Mutating a minibinder against a DUF1805 domain-containing protein

Target, a DUF1805 domain-containing protein: MVRVIPLQIEAWSAVGVEVILPKTTLLAITAGDGYIMCGALDVQLLNEKLKDRHIIAGRAVGVRTLQQLLDAPLESVTDAAEAIGIKVGMSGQEAICILAKAAS

Starting binder: QEYDVELTAEILAVISDRLRELLAELDDDLVRALGRDSEIEYVSYGGNIYVFVYINDKGRVILARYNGRRKTLIPMVAVVPLQ

Structure prediction before any mutation:
Amino acid sequence: MVRVIPLQIEAWSAVGVEVILPKTTLLAITAGDGYIMCGALDVQLLNEKLKDRHIIAGRAVGVRTLQQLLDAPLESVTDAAEAIGIKVGMSGQEAICILAKAAS
Amino acid sequence: QEYDVELTAEILAVISDRLRELLAELDDDLVRALGRDSEIEYVSYGGNIYVFVYINDKGRVILARYNGRRKTLIPMVAVVPLQ
């Protein structure tokens, strides 16, 4: 089951996505042309097999809710995310604000 | 009133083509599995269509966002082993 949840993060609108599976829930938040996601995201795959798509994404581990995803530091980011200033160690919320501001 | 993208047969056909392109970049076996043994869920919100694909025989999950205005598919999820 997929849930799409409107979010307000500081001055910015974003969209939370929850994918409810039998043994886990996948969590993502998207704004502008990018997103952050729970530990299921394969950043290396995005950088290597989908390199020409320039995917802007960050991964946070150990999160079980959208709020935890916003609060947690990014453990890894795609090359395209780094190019716009999204860095490892940055909170999910800060990354979302960068994504939303870049699209404004 | 805010206007969500309608899930017409034409839009679903475009999403299907973009999804096959994406899966072929990842692994050709996923393209074949998509047509044989997959579950797909769509949610329209805010000018986007969120597409969830579960490919049963590979235990693979793809989440993607389709922008109806730009007609582009942005993969949001790497493949997840479910067990």
């Amino acid at each position: 089951m997929v849930r799409v949840i409107p979010l307000q993060i500081e001055a910015w609108s974003a969209v939370g996505v929850e994918v409810i599976l039998p043994k886990t829930t996948l969590l993502a938040i998207t704004a502008g042309d990018g997103y952050i996601m729970c530990g299921a995201l394969d950043v290396q795959l995005l950088n290597e097999k989908l390199k020409d798509r320039h995917i802007i994404a960050g991964r946070a581990v150990g999160v079980r809710t959208l709020q935890q995803l916003l609060d947690a530091p990014l453990e890894s980011v795609t090359d395209a995310a780094e190019a716009i200033g999204i860095k490892v160690g940055m909170s999910g919320q800060e990354a979302i604000c960068i994504l939303a501001k870049a699209a404004s | 009133q805010e206007y969500d993208v309608e899930l017409t047969a034409e839009i679903l056909a475009v999403i299907s083509d973009r999804l096959r392109e994406l899966l072929a970049e990842l692994d050709d076996d996923l393209v074949r599995a998509l047509g044989r043994d997959s579950e797909i869920e769509y949610v329209s919100y805010g000018g986007n269509i969120y597409v969830f694909v579960y490919i049963n025989d590979k235990g693979r999950v793809i989440l993607a966002r389709y922008n109806g205005r730009r007609k582009t598919l942005i993969p949001m999820v790497a493949v997840v082993p479910l067990q």

All structures and binding effects here come from evaluating computer-generated interfaces, and none was measured.

1. What does L22V/V77P do to the starting binder? The variant is predicted to bind better and becomes the incumbent, the design on which further mutations are made. In strand 4, Val77 lay against target Met37, whereas Pro77 meets target Leu45 and Leu46 and forms a backbone hydrogen bond with target Asp42. Binder Arg60 also gains a salt bridge to that aspartate. In helix 1, the shorter Val22 largely withdraws from target Leu50 and Arg53. Proline's rigid ring may position the strand favorably, though this pair does not separate the two effects.

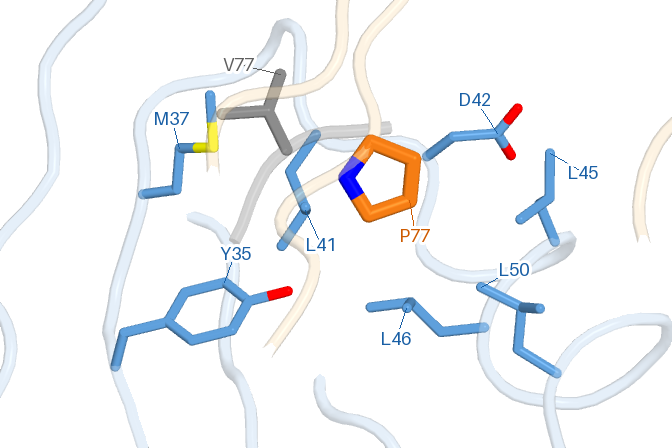
V77P beside target Met37, Asp42, Leu45 and Leu46, with the old side chain gray, the new one orange and target residues blue. Dashes in these pictures mark polar contacts in a single prediction; the description keeps to bonds found in a majority of the models.

2. How does F52I, in strand 2, affect binding? Predicted binding is stronger, and the mutation is kept. Ile52 retains phenylalanine's contacts with target Val2 and Val19 but gives up target Leu21, which binder Tyr54 takes over. Binder Val61 and Ala78 gain contact with target Leu26, while Glu41 and Leu63 of the binder lose some packing. A smaller hydrophobic residue may let its neighbors settle onto the target's strands.

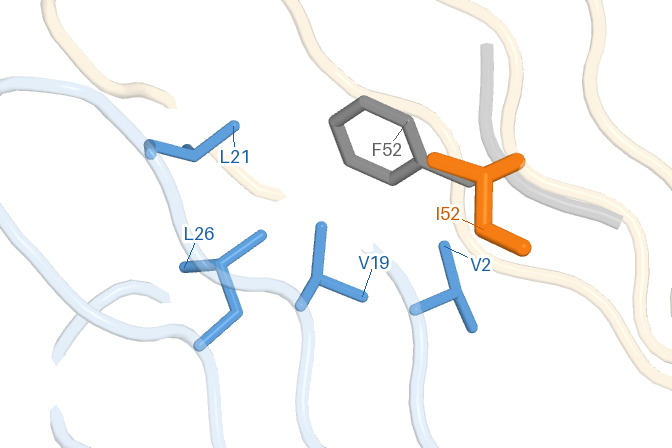
F52I among target Val2, Val19, Leu21 and Leu26.

3. What follows from R60Q in strand 3? This variant is expected to be a much weaker binder and is dropped. Arg60 only grazes target Leu45, but it paired with target Asp42 in variant 1. Neutral Gln60 makes no lasting contact, and the binder shifts, losing packing against target Val15, Leu21 and Leu26. The positive charge probably helps hold the binder in position.

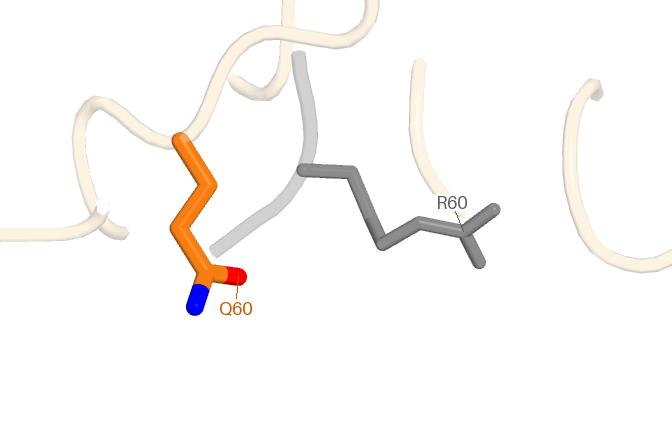
R60Q, with the old binder overlaid on the new pose and no target residue near enough to draw.

4. How does E25T/Y45Q compare with the incumbent? It is predicted to bind far worse and is set aside. In helix 1, Glu25 touched target Leu50 and formed a salt bridge with target Arg53. In strand 1, Tyr45 covered target Val4, Pro6 and Val15. The variant cannot be placed reliably, so its contacts are unknown. Losing either the charge or the aromatic cover could be responsible.

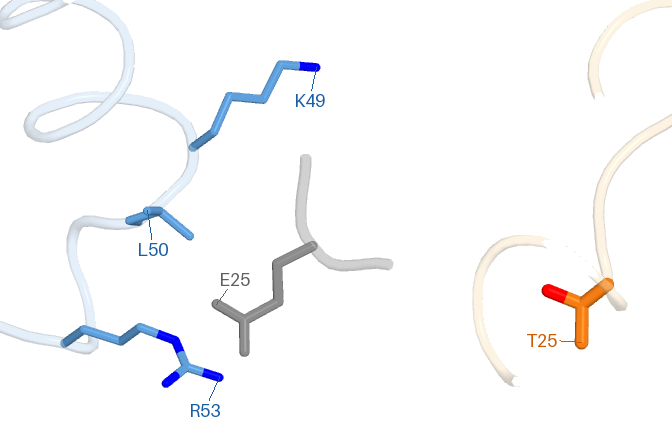
E25T on the earlier pose, near target Lys49, Leu50 and Arg53.

5. What is the effect of L26A/V43T/I52V/L63D? The combination is predicted to be very harmful and is discarded. Binder Leu26 rested on target Leu45 and Leu50, while the three strand residues together covered target Val2, Val4, Val17 and Val19. No dependable complex emerges afterward. Shrinking hydrophobic side chains and putting a charge against valine probably both cost something, but their shares are unknown.

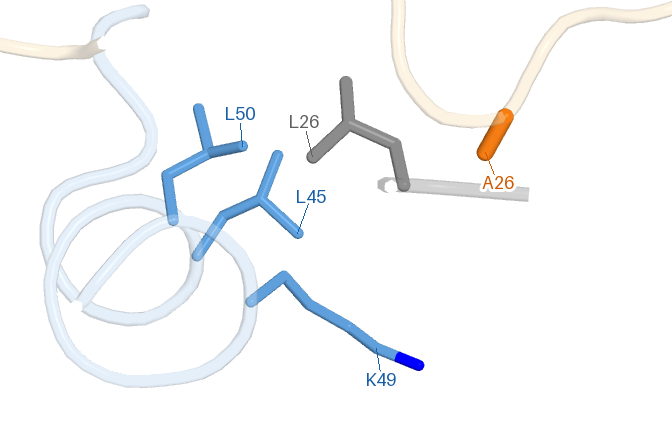
L26A on the earlier pose, facing target Leu45, Lys49 and Leu50.

6. What happens with E21D in helix 1? Predicted binding is about the same, so the incumbent stays. Both glutamate and aspartate merely brush target Arg53, which suggests that shortening this peripheral side chain while keeping its charge disturbs little.

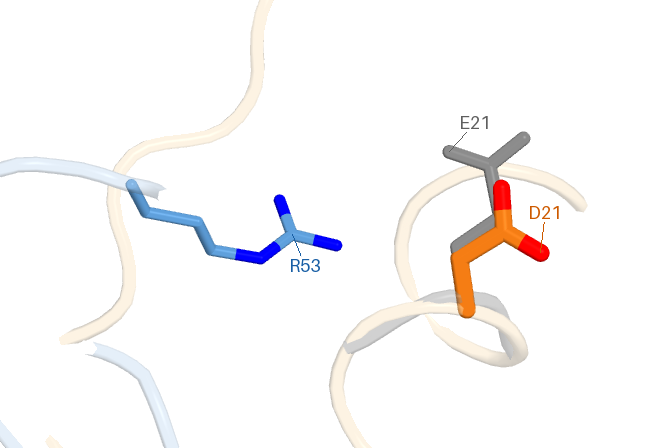
E21D beside target Arg53.

7. How does the binder fare with L63M/A78M? It is predicted to bind worse, and neither mutation is kept. In strand 3, Met63 retains target Val17 and adds Val19 and Met37. In strand 4, Met78 retains target Leu26 and Ala40 and also reaches Met37. However, binder Met76 leaves target Thr30, and binder Val80 leaves target Leu21. The added contacts do not explain the decline, though two long, flexible side chains may crowd the same patch.

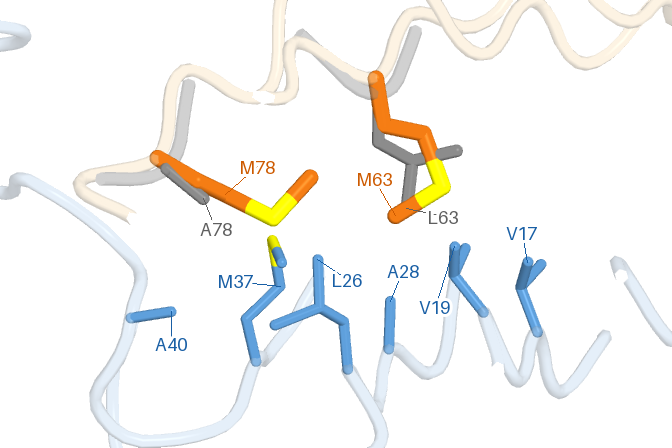
L63M/A78M among target Val17, Val19, Leu26, Ala28, Met37 and Ala40.

8. What does E21V/R70W do? Predicted binding is far weaker, and the incumbent stands. Binder Glu21 had only a glancing contact with target Arg53, but Arg70, in a binder loop, formed a salt bridge with target Asp33. Tryptophan cannot replace that charge, making it the likelier cause, although the variant has no trustworthy placement and neither mutation is isolated.

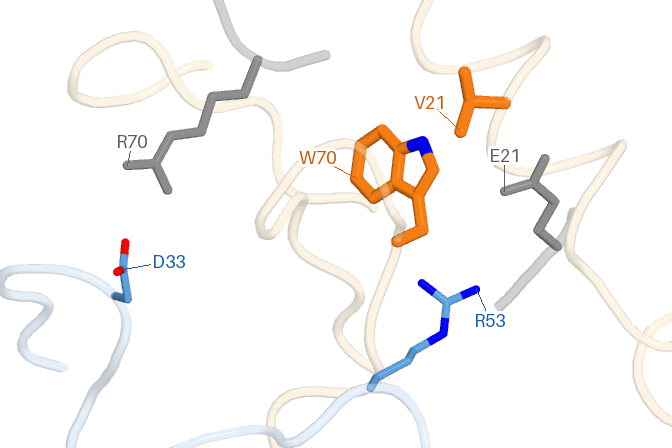
E21V/R70W on the earlier pose, with target Asp33 and Arg53.

9. Where does V61A/R65P/M76F/V79K lead? The result is expected to be a far weaker binder and is not kept. In strand 3, Val61 touched target Leu26, and Arg65 hydrogen-bonded to the backbone of target Gly32. In strand 4, Met76 lay against target Thr30 and Tyr35, and Val79 paired backbones with target Ala40. No clear binding arrangement remains. Proline removes arginine's hydrogen-bonding side chain and may distort the strand, but the four effects cannot be separated.

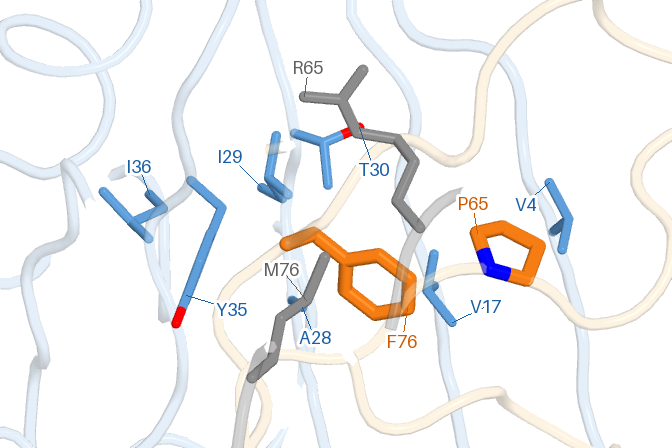
R65P/M76F on the earlier pose, near target Val17, Ala28, Thr30 and Tyr35.

10. What comes of Y50F/L73H? The pair is predicted to be very harmful and is dropped. Tyr50, in strand 2, covered target Val4, Val15 and Val17, while Leu73, in strand 4, scarcely reached target Arg53. The variant's position is uncertain, and the old contacts do not explain so large a loss, since phenylalanine should also suit valines.

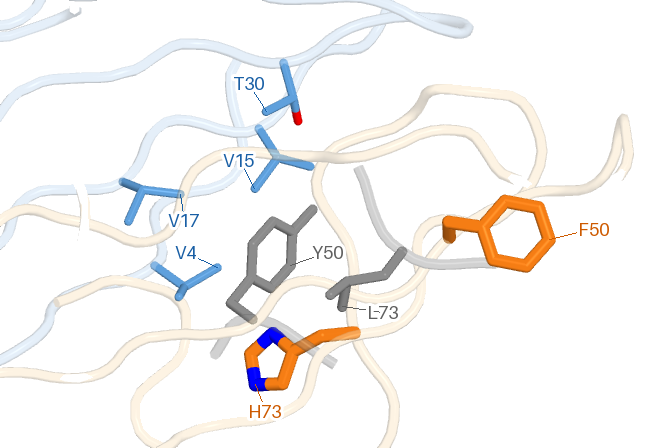
Y50F/L73H on the earlier pose, with target Val4, Val15, Val17 and Thr30.

11. What does R65S do alone? The variant is predicted to bind far worse, so Arg65 stays. That arginine lay along target Thr30 and hydrogen-bonded to the backbone of target Gly32; with serine, the binder finds no reliable placement. Serine is probably too short to make that bond, and lost reach would also fit the proline in variant 9.

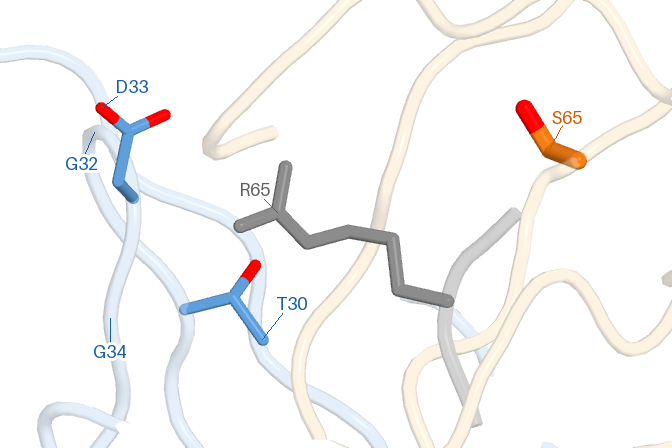
R65S on the earlier pose, near target Thr30, Gly32, Asp33 and Gly34.

12. How does I11Q/L26I/V61A/V79R compare? It is predicted to bind better and becomes the incumbent. Binder Arg79 keeps the backbone bond to target Ala40 and adds packing and a salt bridge with target Asp42. Binder Ile26 still covers target Leu45 and Leu50 and gains a backbone hydrogen bond to target Lys49. Binder Ala61 loosens contact with target Leu26, and position 11, in helix 1, makes no steady contact before or after. The new charge pair is a plausible contributor, but no mutation can be credited alone. V61A, also present in variant 9, is evidently tolerable in this company.

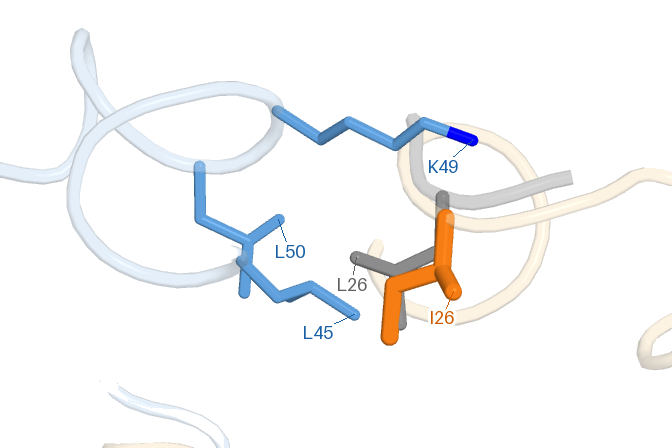
L26I facing target Leu45, Lys49 and Leu50.

13. What is the effect of L82R, in the binder's terminal loop? It is predicted to be harmless but brings no clear gain, so it is not adopted. Either residue makes a backbone hydrogen bond to target Lys23, which probably explains why the side chain matters little. Binder Tyr3 loses its contacts with target Val4 without an evident net cost.

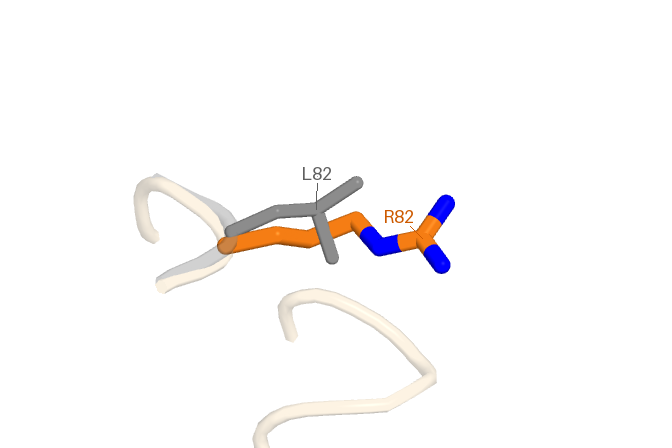
L82R, with no target residue near enough to draw.

14. What follows from Y50W/I52E in strand 2? Predicted binding is much weaker, and the incumbent is unchanged. Together, binder Tyr50 and Ile52 covered target Val2, Val4, Val15, Val17 and Val19, and their replacements yield no convincing complex. Burying glutamate among valines is probably costly, and the larger tryptophan may also fit poorly.

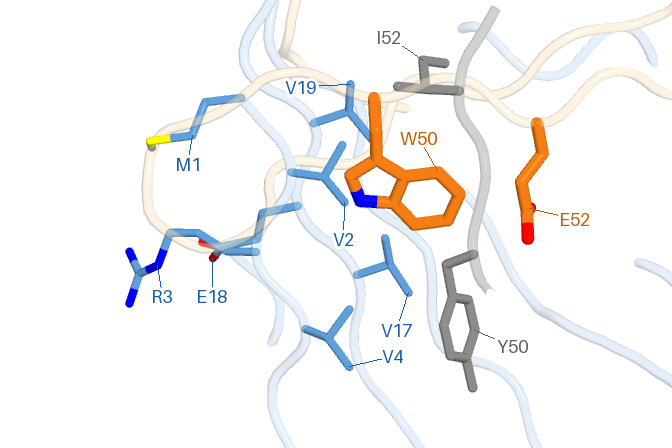
Y50W/I52E on the earlier pose, near target Val2, Val4, Val17 and Val19.

15. How does Y3W/V43S/R70H/I74L fare? It is expected to be a much weaker binder and is discarded. Binder Tyr3 hydrogen-bonded to the backbone of target Val4, and binder Val43 touched target Val2 and Val4. Binder Arg70 paired with target Asp33, and binder Ile74 met target Asp33 and Tyr35. The new contacts cannot be assigned. A polar residue at 43 echoes variant 5, and losing Arg70 echoes variant 8, so both are suspects, though neither is isolated.

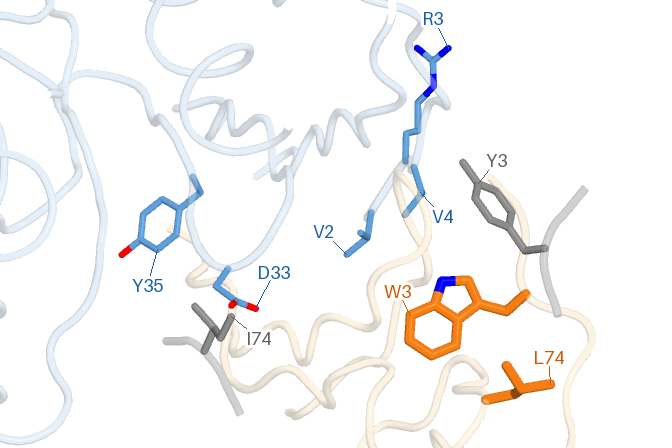
Y3W/I74L on the earlier pose, with target Val2, Arg3, Val4, Asp33 and Tyr35.

16. What happens with P77A in strand 4? The variant is predicted to bind far worse, so proline stays. Ala77 gives up target Leu45, Leu46 and the backbone bond with target Asp42, and touches target Met37 instead, as the original valine did. Binder Arg60 also loses its salt bridge to target Asp42. This reversal suggests that proline's ring both packs against the target's helix and organizes the nearby polar contacts.

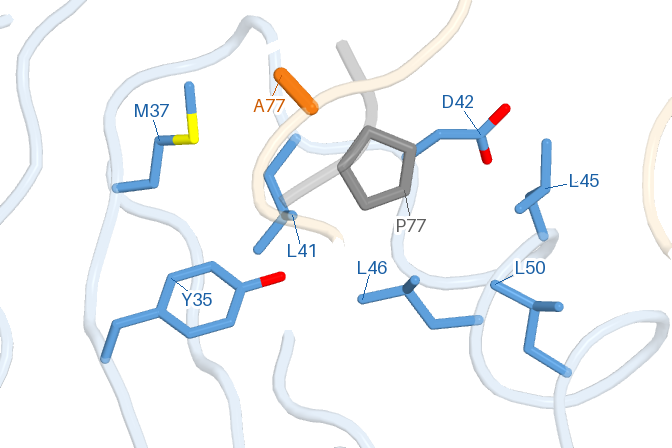
P77A beside target Met37, Asp42, Leu45 and Leu46.

The best design is variant 12, which carries I11Q/L22V/L26I/F52I/V61A/V77P/V79R. It is predicted to bind far better than the starting binder, and its interface is modelled with confidence.

Final binder: QEYDVELTAEQLAVISDRLREVLAEIDDDLVRALGRDSEIEYVSYGGNIYVIVYINDKGRAILARYNGRRKTLIPMPARVPLQ

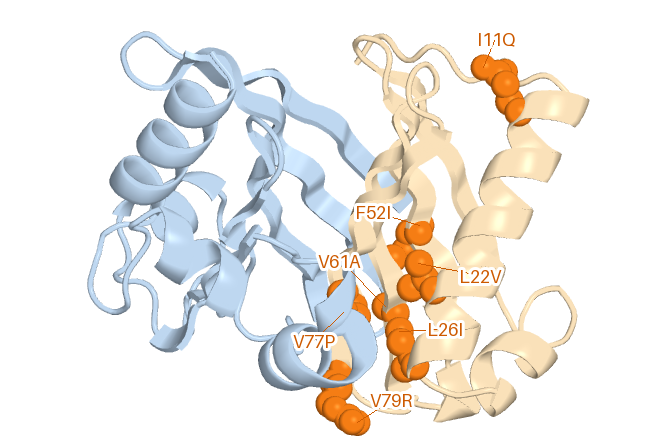
The final complex, with the target pale blue, the binder pale orange and side chains that differ from the start as orange spheres.

The predictions favor a binder that covers this target's valine-rich strands with aromatic and branched hydrophobic side chains, here Val43, Tyr45, Tyr50, Ile52 and Leu63. Against the target's helical leucines, they favor an aliphatic residue at binder position 26 and proline at 77, with strand 4 making backbone bonds to target Tyr35, Ala40 and Asp42.

Around that core, they favor complementary polar groups: binder Arg60 and Arg79 at target Asp42, binder Arg65 at the backbone of target Gly32, binder Arg70 at target Asp33, and binder Glu25 at target Arg53. Single mutations support the binder's Ile52, Arg60, Arg65 and Pro77; the rest is inferred from contacts and combined mutations. The predictions argue against replacing Pro77, shortening the anchoring arginines, putting polar or acidic groups on the hydrophobic face, or placing methionine at both 63 and 78.